Designing a minibinder against an acyl dehydratase

The target is an acyl dehydratase from Pseudomonadota. Its site combines the end of a helix, several loops and neighboring strands.

Target sequence: MTDQRLHFEEISVGMAWETGGIQVTEAHLLAFAGLSGDFYEIHMDDAYAQKLGYPGRVAHGILGLAMADGLKNRAQTQLAAIVSLGWRWRFTGPILIGDRLQAGIRVTALRPTRHADRGIVTLGFELRTQRGDVVQEGENDMMVHRRTGGATGSAGQPSHPAMPR

Starting minibinder, 75 residues long: MARGKRFRSFAGFWLSMYEEDPEGFRESARNTAEEYLKRKGLDTSPENIERYAREFVRAVREGNGEIVREIAHFI

The two are predicted to dock like this:
């Protein structure tokens, strides 16, 4: 089977793609509340949220991040990922029941590692609703395979042209 | 106003709500201020609710994201 995932050598800064969509439902909010233990009324009660000026219940901010990661993992473009190293994330608007979320993803940085079999890719995210609003944004650092491995202790000859000297 | 504008902060979200319906926003701002005061264990007299509601509305209009976040953020 040919691995269709992008390996570190095949990735360039500025490379970008769009994910599919996911519609946010009441079931998502209820399940996430139960999973996380966060039952704050703004997530659970339409009348409470409406009293505070929202159209209805607002999704947990962290649920939005979780959905963005899920959208990445189901996108047509896939990296040969080893491990997620972390996230930097901001909540920039509300997510409401009925919203359809879609993420724009862009490669913002590449960092070769001393290990010749892997590199670090930074992915920038914009999580958007069907209205075009960017409701969350941030970055994800990913450790990604190279197609070619290297000898242990050889840090000298990466295949990636942007590798620092 | 709700025509697909991009929001870069919750302050921007609230500003769009204010611009759509200023009087409805002021009513919700009083409710928001009351909930804030209750959660902080502060005085919930009508005068204090109105004072905090006015501060919230002013912060939204002026783009003061820190005050908007302090009063309206329910984490």
């Amino acid at each position: 089977m040919t691995d269709q995932r992008l390996h570190f050598e095949e990735i360039s800064v500025g490379m970008a793609w769009e994910t599919g969509g996911i519609q946010v439902t009441e079931a998502h909010l209820l399940a996430f509340a139960g999973l996380s233990g966060d039952f704050y009324e703004i997530h659970m009660d339409d009348a409470y949220a409406q009293k505070l000026g929202y159209p209805g219940r607002v999704a947990h901010g962290i649920l939005g991040l979780a959905m963005a990661d899920g959208l990445k993992n189901r996108a047509q473009t896939q990296l040969a990922a080893i491990v997620s190293l972390g996230w930097r994330w901001r909540f920039t608007g509300p997510i409401l029941i009925g919203d359809r979320l879609q993420a724009g993803i862009r490669v913002t940085a590449l960092r070769p590692t001393r290990h010749a079999d892997r590199g670090i890719v930074t992915l920038g995210f914009e999580l958007r609703t069907q209205r075009g609003d960017v409701v969350q944004e941030g970055e994800n650092d990913m450790m990604v395979h190279r197609r070619t491995g290297g000898a242990t202790g050889s840090a000298g000859q990466p295949s990636h042209p942007a590798m620092p000297r | 106003m709700a025509r697909g504008k991009r929001f870069r902060s919750f302050a921007g979200f609230w500003l769009s709500m204010y611009e759509e319906d200023p009087e409805g926003f002021r009513e919700s701002a009083r409710n928001t201020a009351e909930e804030y005061l209750k959660r902080k264990g502060l005085d919930t007299s009508p005068e204090n609710i109105e004072r905090y509601a006015r501060e919230f509305v002013r912060a939204v209009r002026e783009g003061n994201g820190e005050i908007v976040r302090e009063i309206a953020h329910f984490i």

All structures and binding outcomes here are computed, and none has been measured.

At the start, the binder's first helix presents aromatic side chains to two target loops: Phe10 covers the stretch from Phe91 to Pro94, Phe13 meets Tyr54 and Pro94, and Trp14 meets Gly53 and Tyr54. In the binder's opening loop, Phe7 rests on target Asp133, and Arg8 forms salt bridges with target Glu126 and Glu137. All mutations are in the binder, and each round builds on the running best, initially this design.

Q: What do F10M/S28M, in the first and second helices, do in round 1?

A: They are predicted to weaken binding greatly, and no reliable complex emerges. Binder Phe10 has a broad footprint, whereas Ser28 only grazes target Lys51 to Gly53. The lost ring is the likelier cause, though the mutations are not separated.

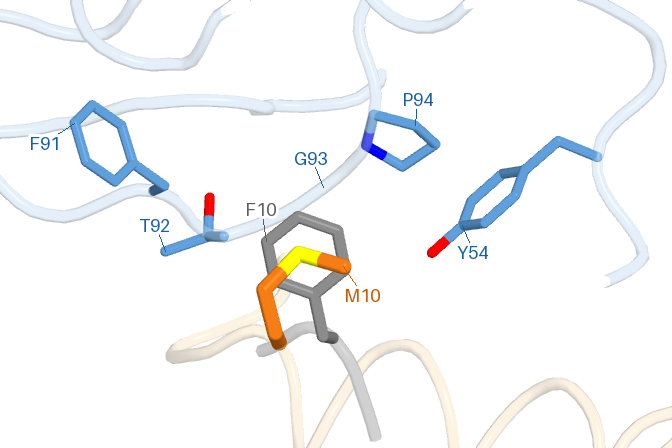
F10M beside target Tyr54 and Phe91 to Pro94, with the old side chain gray, the new one orange and target residues blue. These views use one predicted model apiece and draw its polar contacts as dashes; the discussion ignores those that don't recur across predictions.

Q: How does R6P, in the opening loop, fare in round 2?

A: It is predicted to bind far better and becomes the running best. Binder Arg6 sits near the similarly charged target Arg128, whereas proline rests on target Gly132. Binder Phe7 gains backbone hydrogen bonds to target Asp133 and Val134, and binder Arg8 trades its bridge to target Glu137 for contact with Val134. Proline probably both relieves repulsion and steadies the loop.

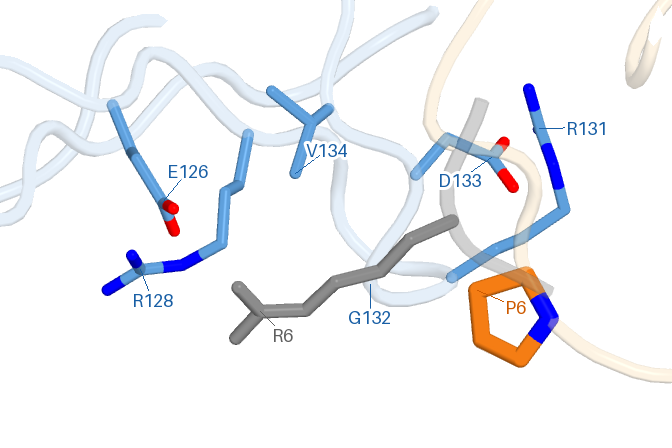
R6P near target Arg128 and Arg131 to Val134.

Q: What about R8V/A72L, in the opening loop and fourth helix, in round 3?

A: Predicted binding is sharply reduced, and the binder's placement becomes uncertain. Valine cannot reproduce the salt bridge from binder Arg8 to target Glu126. Leucine might also crowd target Tyr54, which binder Ala72 just brushes.

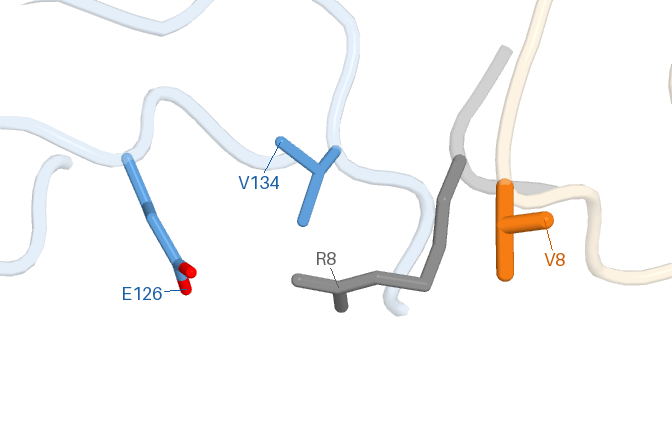
R8V with target Glu126 and Val134.

Q: Round 4 tries W14F/M17R/F74I, in the first helix and tail. What follows?

A: The set is predicted to strengthen binding and is carried forward. Binder Phe14 keeps the contact with target Tyr54 but gives up Gly53. Binder Arg17 hydrogen-bonds to the backbone of target Gly53 and lies against Pro55, both of which methionine hardly reaches. Binder Ile74 largely loses the phenylalanine's packing on target Ile42 and Tyr54. Arginine's long reach may explain the gain, but no mutation is isolated.

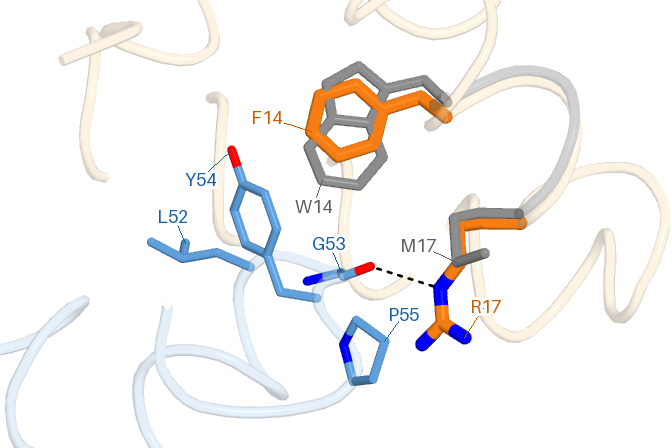
W14F/M17R beside target Leu52 to Pro55.

Q: What happens with F7L/F13H/R17Y in round 5?

A: This is computed to be very unfavorable, with no trustworthy binding arrangement. It replaces binder Phe7 and Phe13, both resting on target Pro94, and the arginine bonded to target Gly53. Any of these losses could contribute.

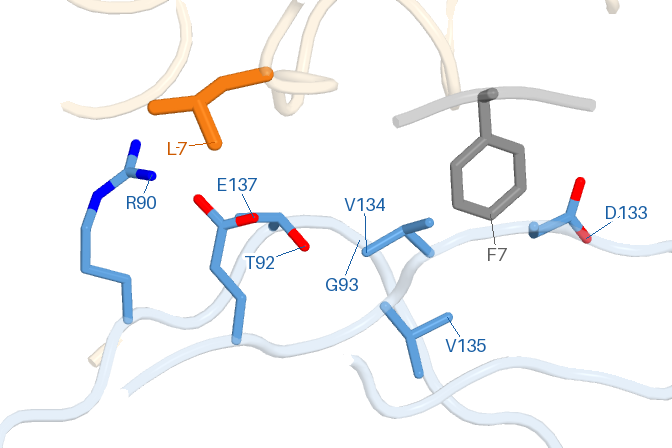
F7L laid onto the earlier design's pose, near target Gly93, Asp133 and Val135.

Q: How do G65E/I75N, in the fourth helix and tail, fare in round 6?

A: Predicted binding is improved, making this the running best. Binder position 65 has no stable target contact before or after. Binder Ile75 touches target His43 and pairs its backbone with target Gly61, while Asn75 merely skims target Phe91. The contacts do not explain the gain.

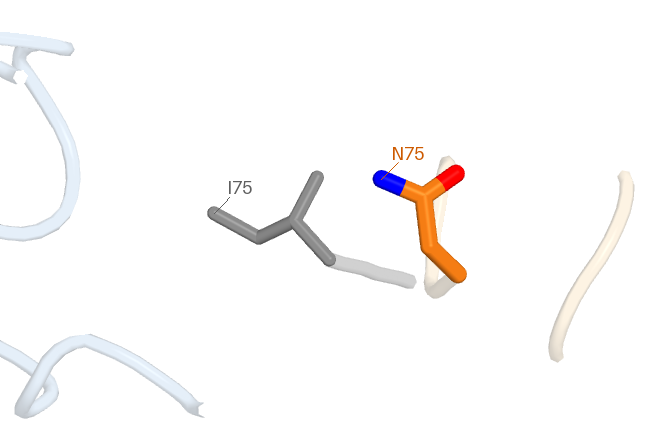
I75N with the old binder laid onto the new pose and no target residue close enough to draw.

Q: What is the effect of F7L/F10I in round 7?

A: The pair is predicted to be severely damaging. Both positions keep their backbone hydrogen bonds, but binder Leu7 loses target Gly93, Pro94 and Val135, and binder Ile10 loses target Phe91 and Pro94. Branched hydrophobic side chains apparently cannot cover this surface as flat rings do.

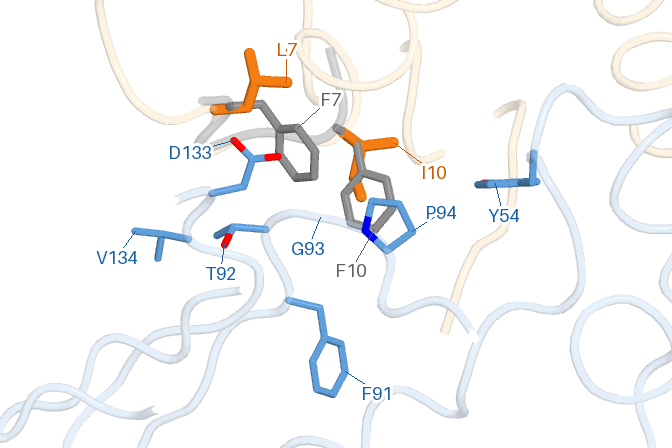
F7L/F10I with target Phe91 to Pro94, Asp133 and Val134.

Q: And F14S/R17P, both in the first helix, in round 8?

A: The variant is predicted to bind far worse and cannot be placed reliably. Serine lacks the ring that meets target Tyr54. Proline cannot donate a hydrogen bond to target Gly53 and may distort the binder's helix.

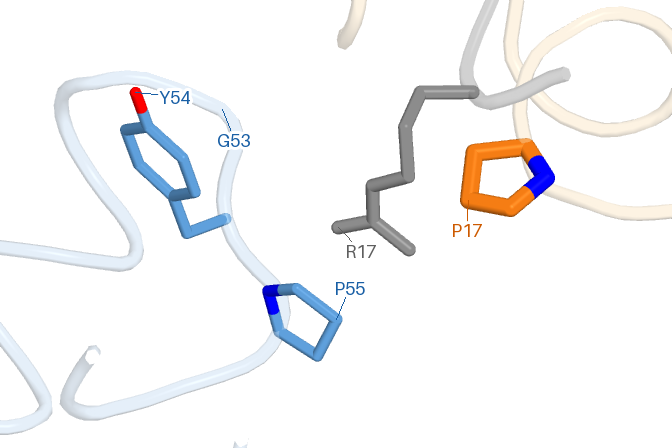
R17P laid onto the earlier design's pose, beside target Gly53, Tyr54 and Pro55.

Q: Where does S9H/F10E/R17W lead in round 9?

A: Predicted binding is greatly reduced, leaving no dependable complex. In the running best, binder Ser9 and Phe10 pair their backbones with target Thr92. Putting a charge where the ring packs is plausibly costly, though histidine or the loss of binder Arg17 may share the blame.

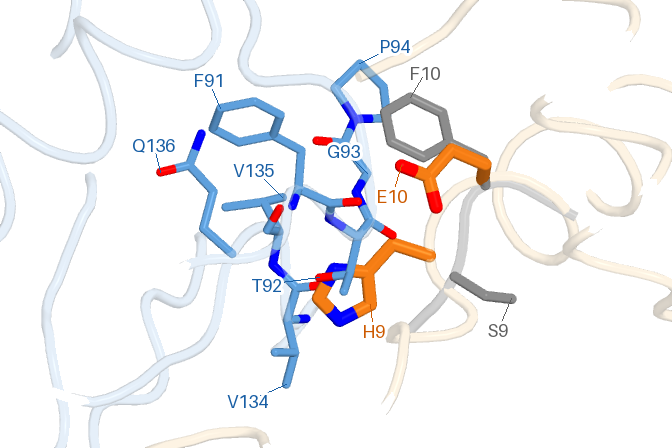
S9H/F10E laid onto the earlier design's pose, near target Phe91 to Pro94 and Val134 to Gln136.

Q: What does T32L, in the second helix, do in round 10?

A: Predicted binding is essentially unchanged, so threonine stays. Leucine makes fuller contact with target Leu52, while binder Ser28 leaves that residue and hydrogen-bonds to the backbone of target Lys51. These shifts may offset each other.

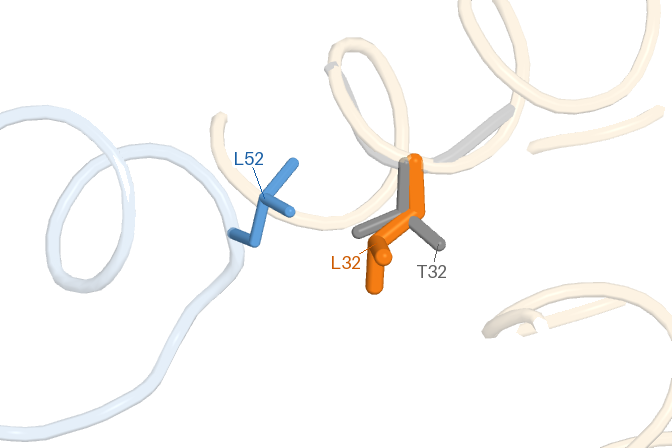
T32L beside target Leu52.

Q: How does F10A alone fare in round 11?

A: It is predicted to weaken binding drastically. Alanine keeps the backbone bond to target Thr92 but loses all packing along Phe91 to Pro94. The links from binder Ser9 to target Thr92 and from binder Glu35 to target Lys51 also disappear. This single mutation shows how much the modelled interface depends on this side chain.

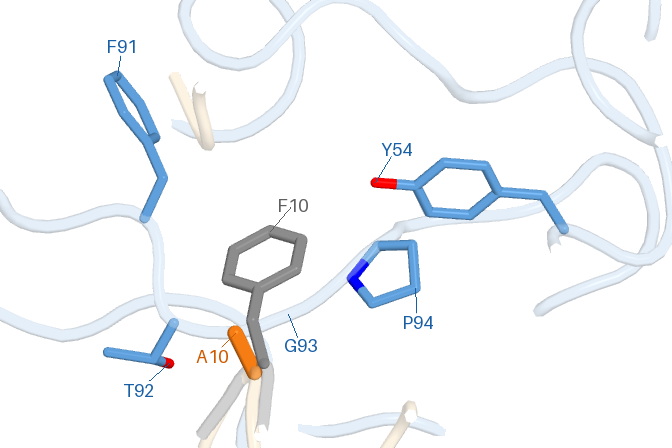
F10A with target Tyr54 and Phe91 to Pro94.

Q: What comes of P6Y/R8L/F10W in round 12?

A: It is predicted to bind worse. Binder Tyr6 extends onto target Asp133 and Val134, and binder Trp10 adds target Tyr54 and a hydrogen bond to the Phe91 backbone. However, binder Leu8 has no salt bridge to target Glu126, and binder Phe7 loses target Val135. Those losses may outweigh the added contact.

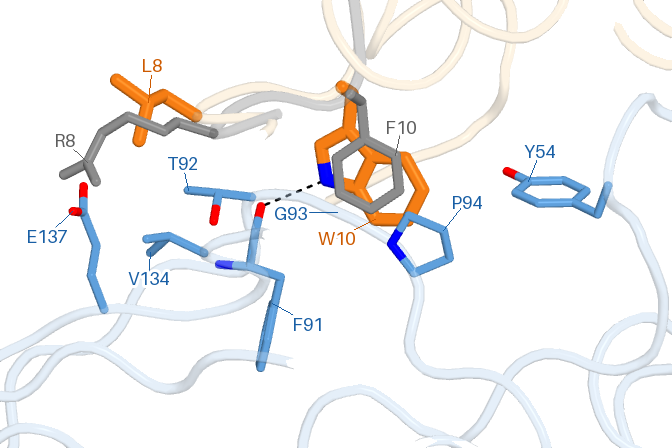
R8L/F10W near target Tyr54, Phe91 to Pro94, Val134 and Glu137.

Q: What about S28A in round 13?

A: It is predicted to be tolerated without benefit, and the running best stands. Both side chains rest on target Leu52, suggesting that the hydroxyl is dispensable.

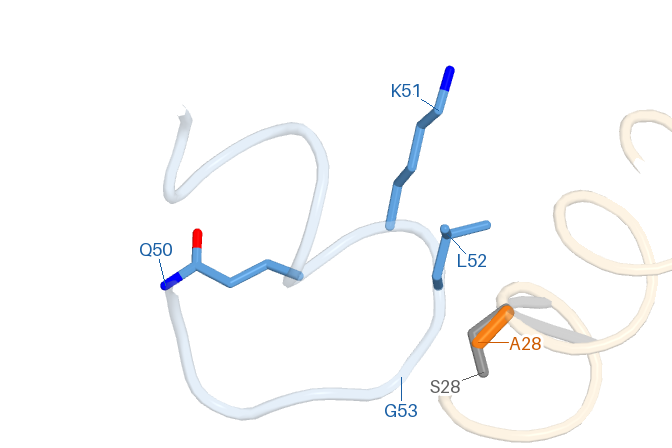
S28A beside target Gln50 to Gly53.

Q: Round 14 tries E35G in the second helix. What results?

A: Predicted binding is about the same, and glutamate is retained. Glycine gives up the salt bridge to target Lys51, which perhaps adds little because water competes for both charges.

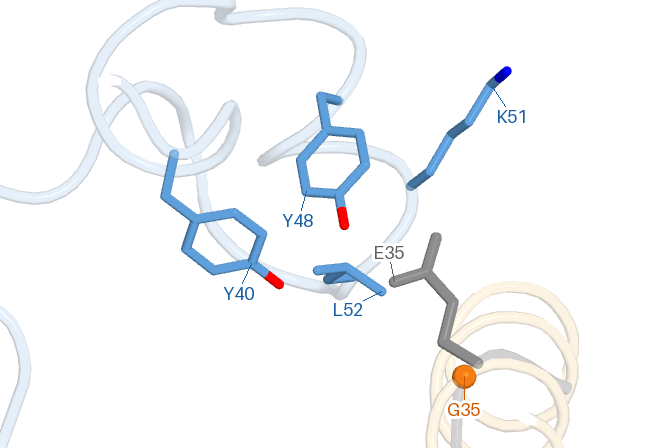
E35G near target Tyr48, Lys51 and Leu52.

Q: What does R69K, in the fourth helix, do in round 15?

A: It is computed to be roughly neutral and is not kept. Like arginine, lysine hydrogen-bonds to the backbone of target Phe91. The close approach to positively charged target Arg90 disappears, with no evident benefit.

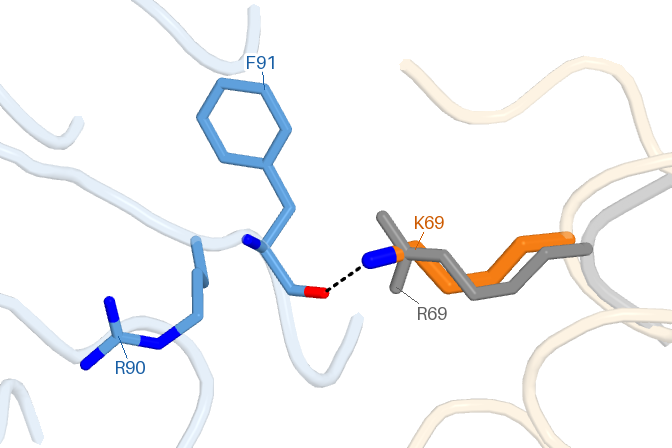
R69K with target Arg90 and Phe91.

Q: How do R3A/F13K fare in round 16?

A: They are predicted to be highly damaging, and no convincing complex forms. Binder Arg3, in the opening loop, scarcely reaches target Arg131. The likelier problem is replacing binder Phe13 with a charged chain against target Tyr54, Pro55 and Pro94.

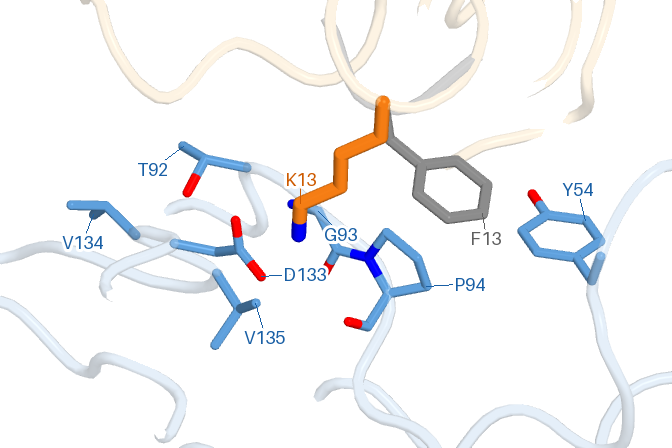
F13K laid onto the earlier design's pose, near target Tyr54 and Thr92 to Pro94.

Q: What happens with F7M/S28E/E35N in round 17?

A: Predicted binding is strongly reduced. Binder Met7 keeps its backbone bonds but, like leucine, loses target Gly93, Pro94 and Val135. Binder residue 28 moves from target Leu52 to Gly53, and residue 35 swaps its salt bridge for a hydrogen bond to target Tyr48. Since those two positions tolerate other mutations, the missing ring is the main suspect.

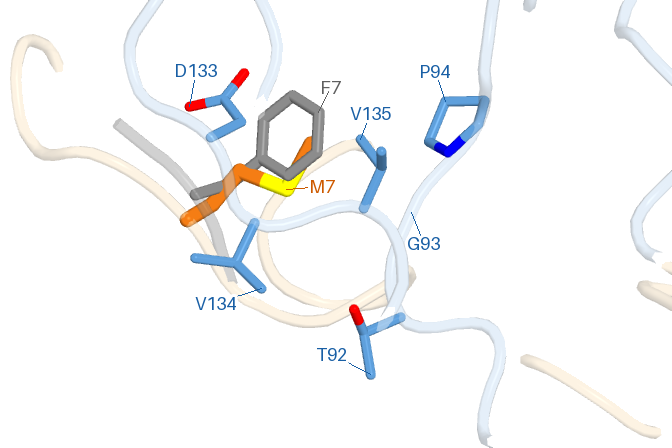
F7M with target Thr92 to Pro94 and Asp133 to Val135.

Q: What is the effect of P6L/R8E/F13L in round 18?

A: The set is computed to be strongly unfavorable. Binder Leu13 keeps the ring's partners, but Leu6 loses target Gly132, and Glu8 loses the bridge to target Glu126, whose charge it now shares. Binder Phe7 also loses its packing on target Pro94 and Asp133 and its backbone pairing with Val134. The opening loop seems to be peeling away.

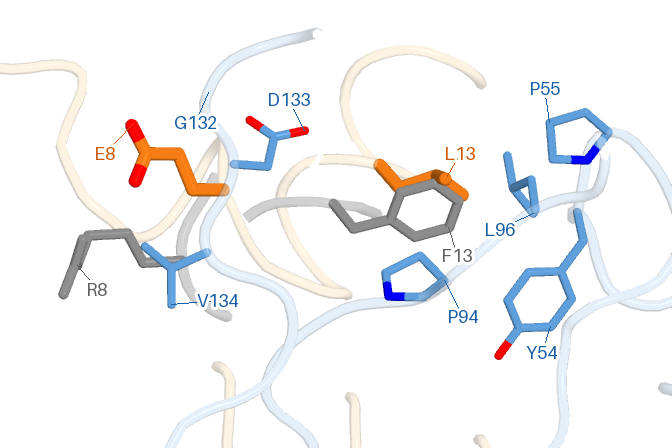
R8E/F13L near target Tyr54, Pro55, Pro94 and Gly132 to Val134.

The overall best is the round 6 design, carrying R6P/W14F/M17R/G65E/F74I/I75N. It is predicted to bind far better than the start, with a confidently modelled interface.

Final sequence: MARGKPFRSFAGFFLSRYEEDPEGFRESARNTAEEYLKRKGLDTSPENIERYAREFVRAVREGNEEIVREIAHIN

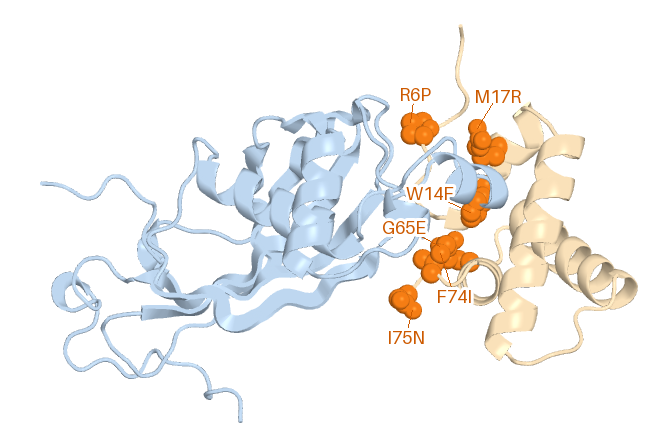
The final complex, with the target pale blue, the binder pale orange and side chains that differ from the start as orange spheres.

The predictions favor binder phenylalanines at positions 7, 10 and 13, clustered around target Pro94. The evidence is direct for Phe10 and comes from combined mutations for the other two. They also favor proline at binder position 6, with the adjoining backbone bonded to target Asp133, Val134 and Thr92. Less directly, they support binder Arg8 facing target Glu126, an aromatic residue at 14 on target Tyr54, and binder Arg17 reaching the backbone of target Gly53.

Binder positions 28, 32, 35 and 69 each accept the single mutation tried. The predictions argue against a positive charge beside target Arg128, losing the salt bridge to target Glu126, and small, aliphatic or charged replacements in the binder's aromatic cluster.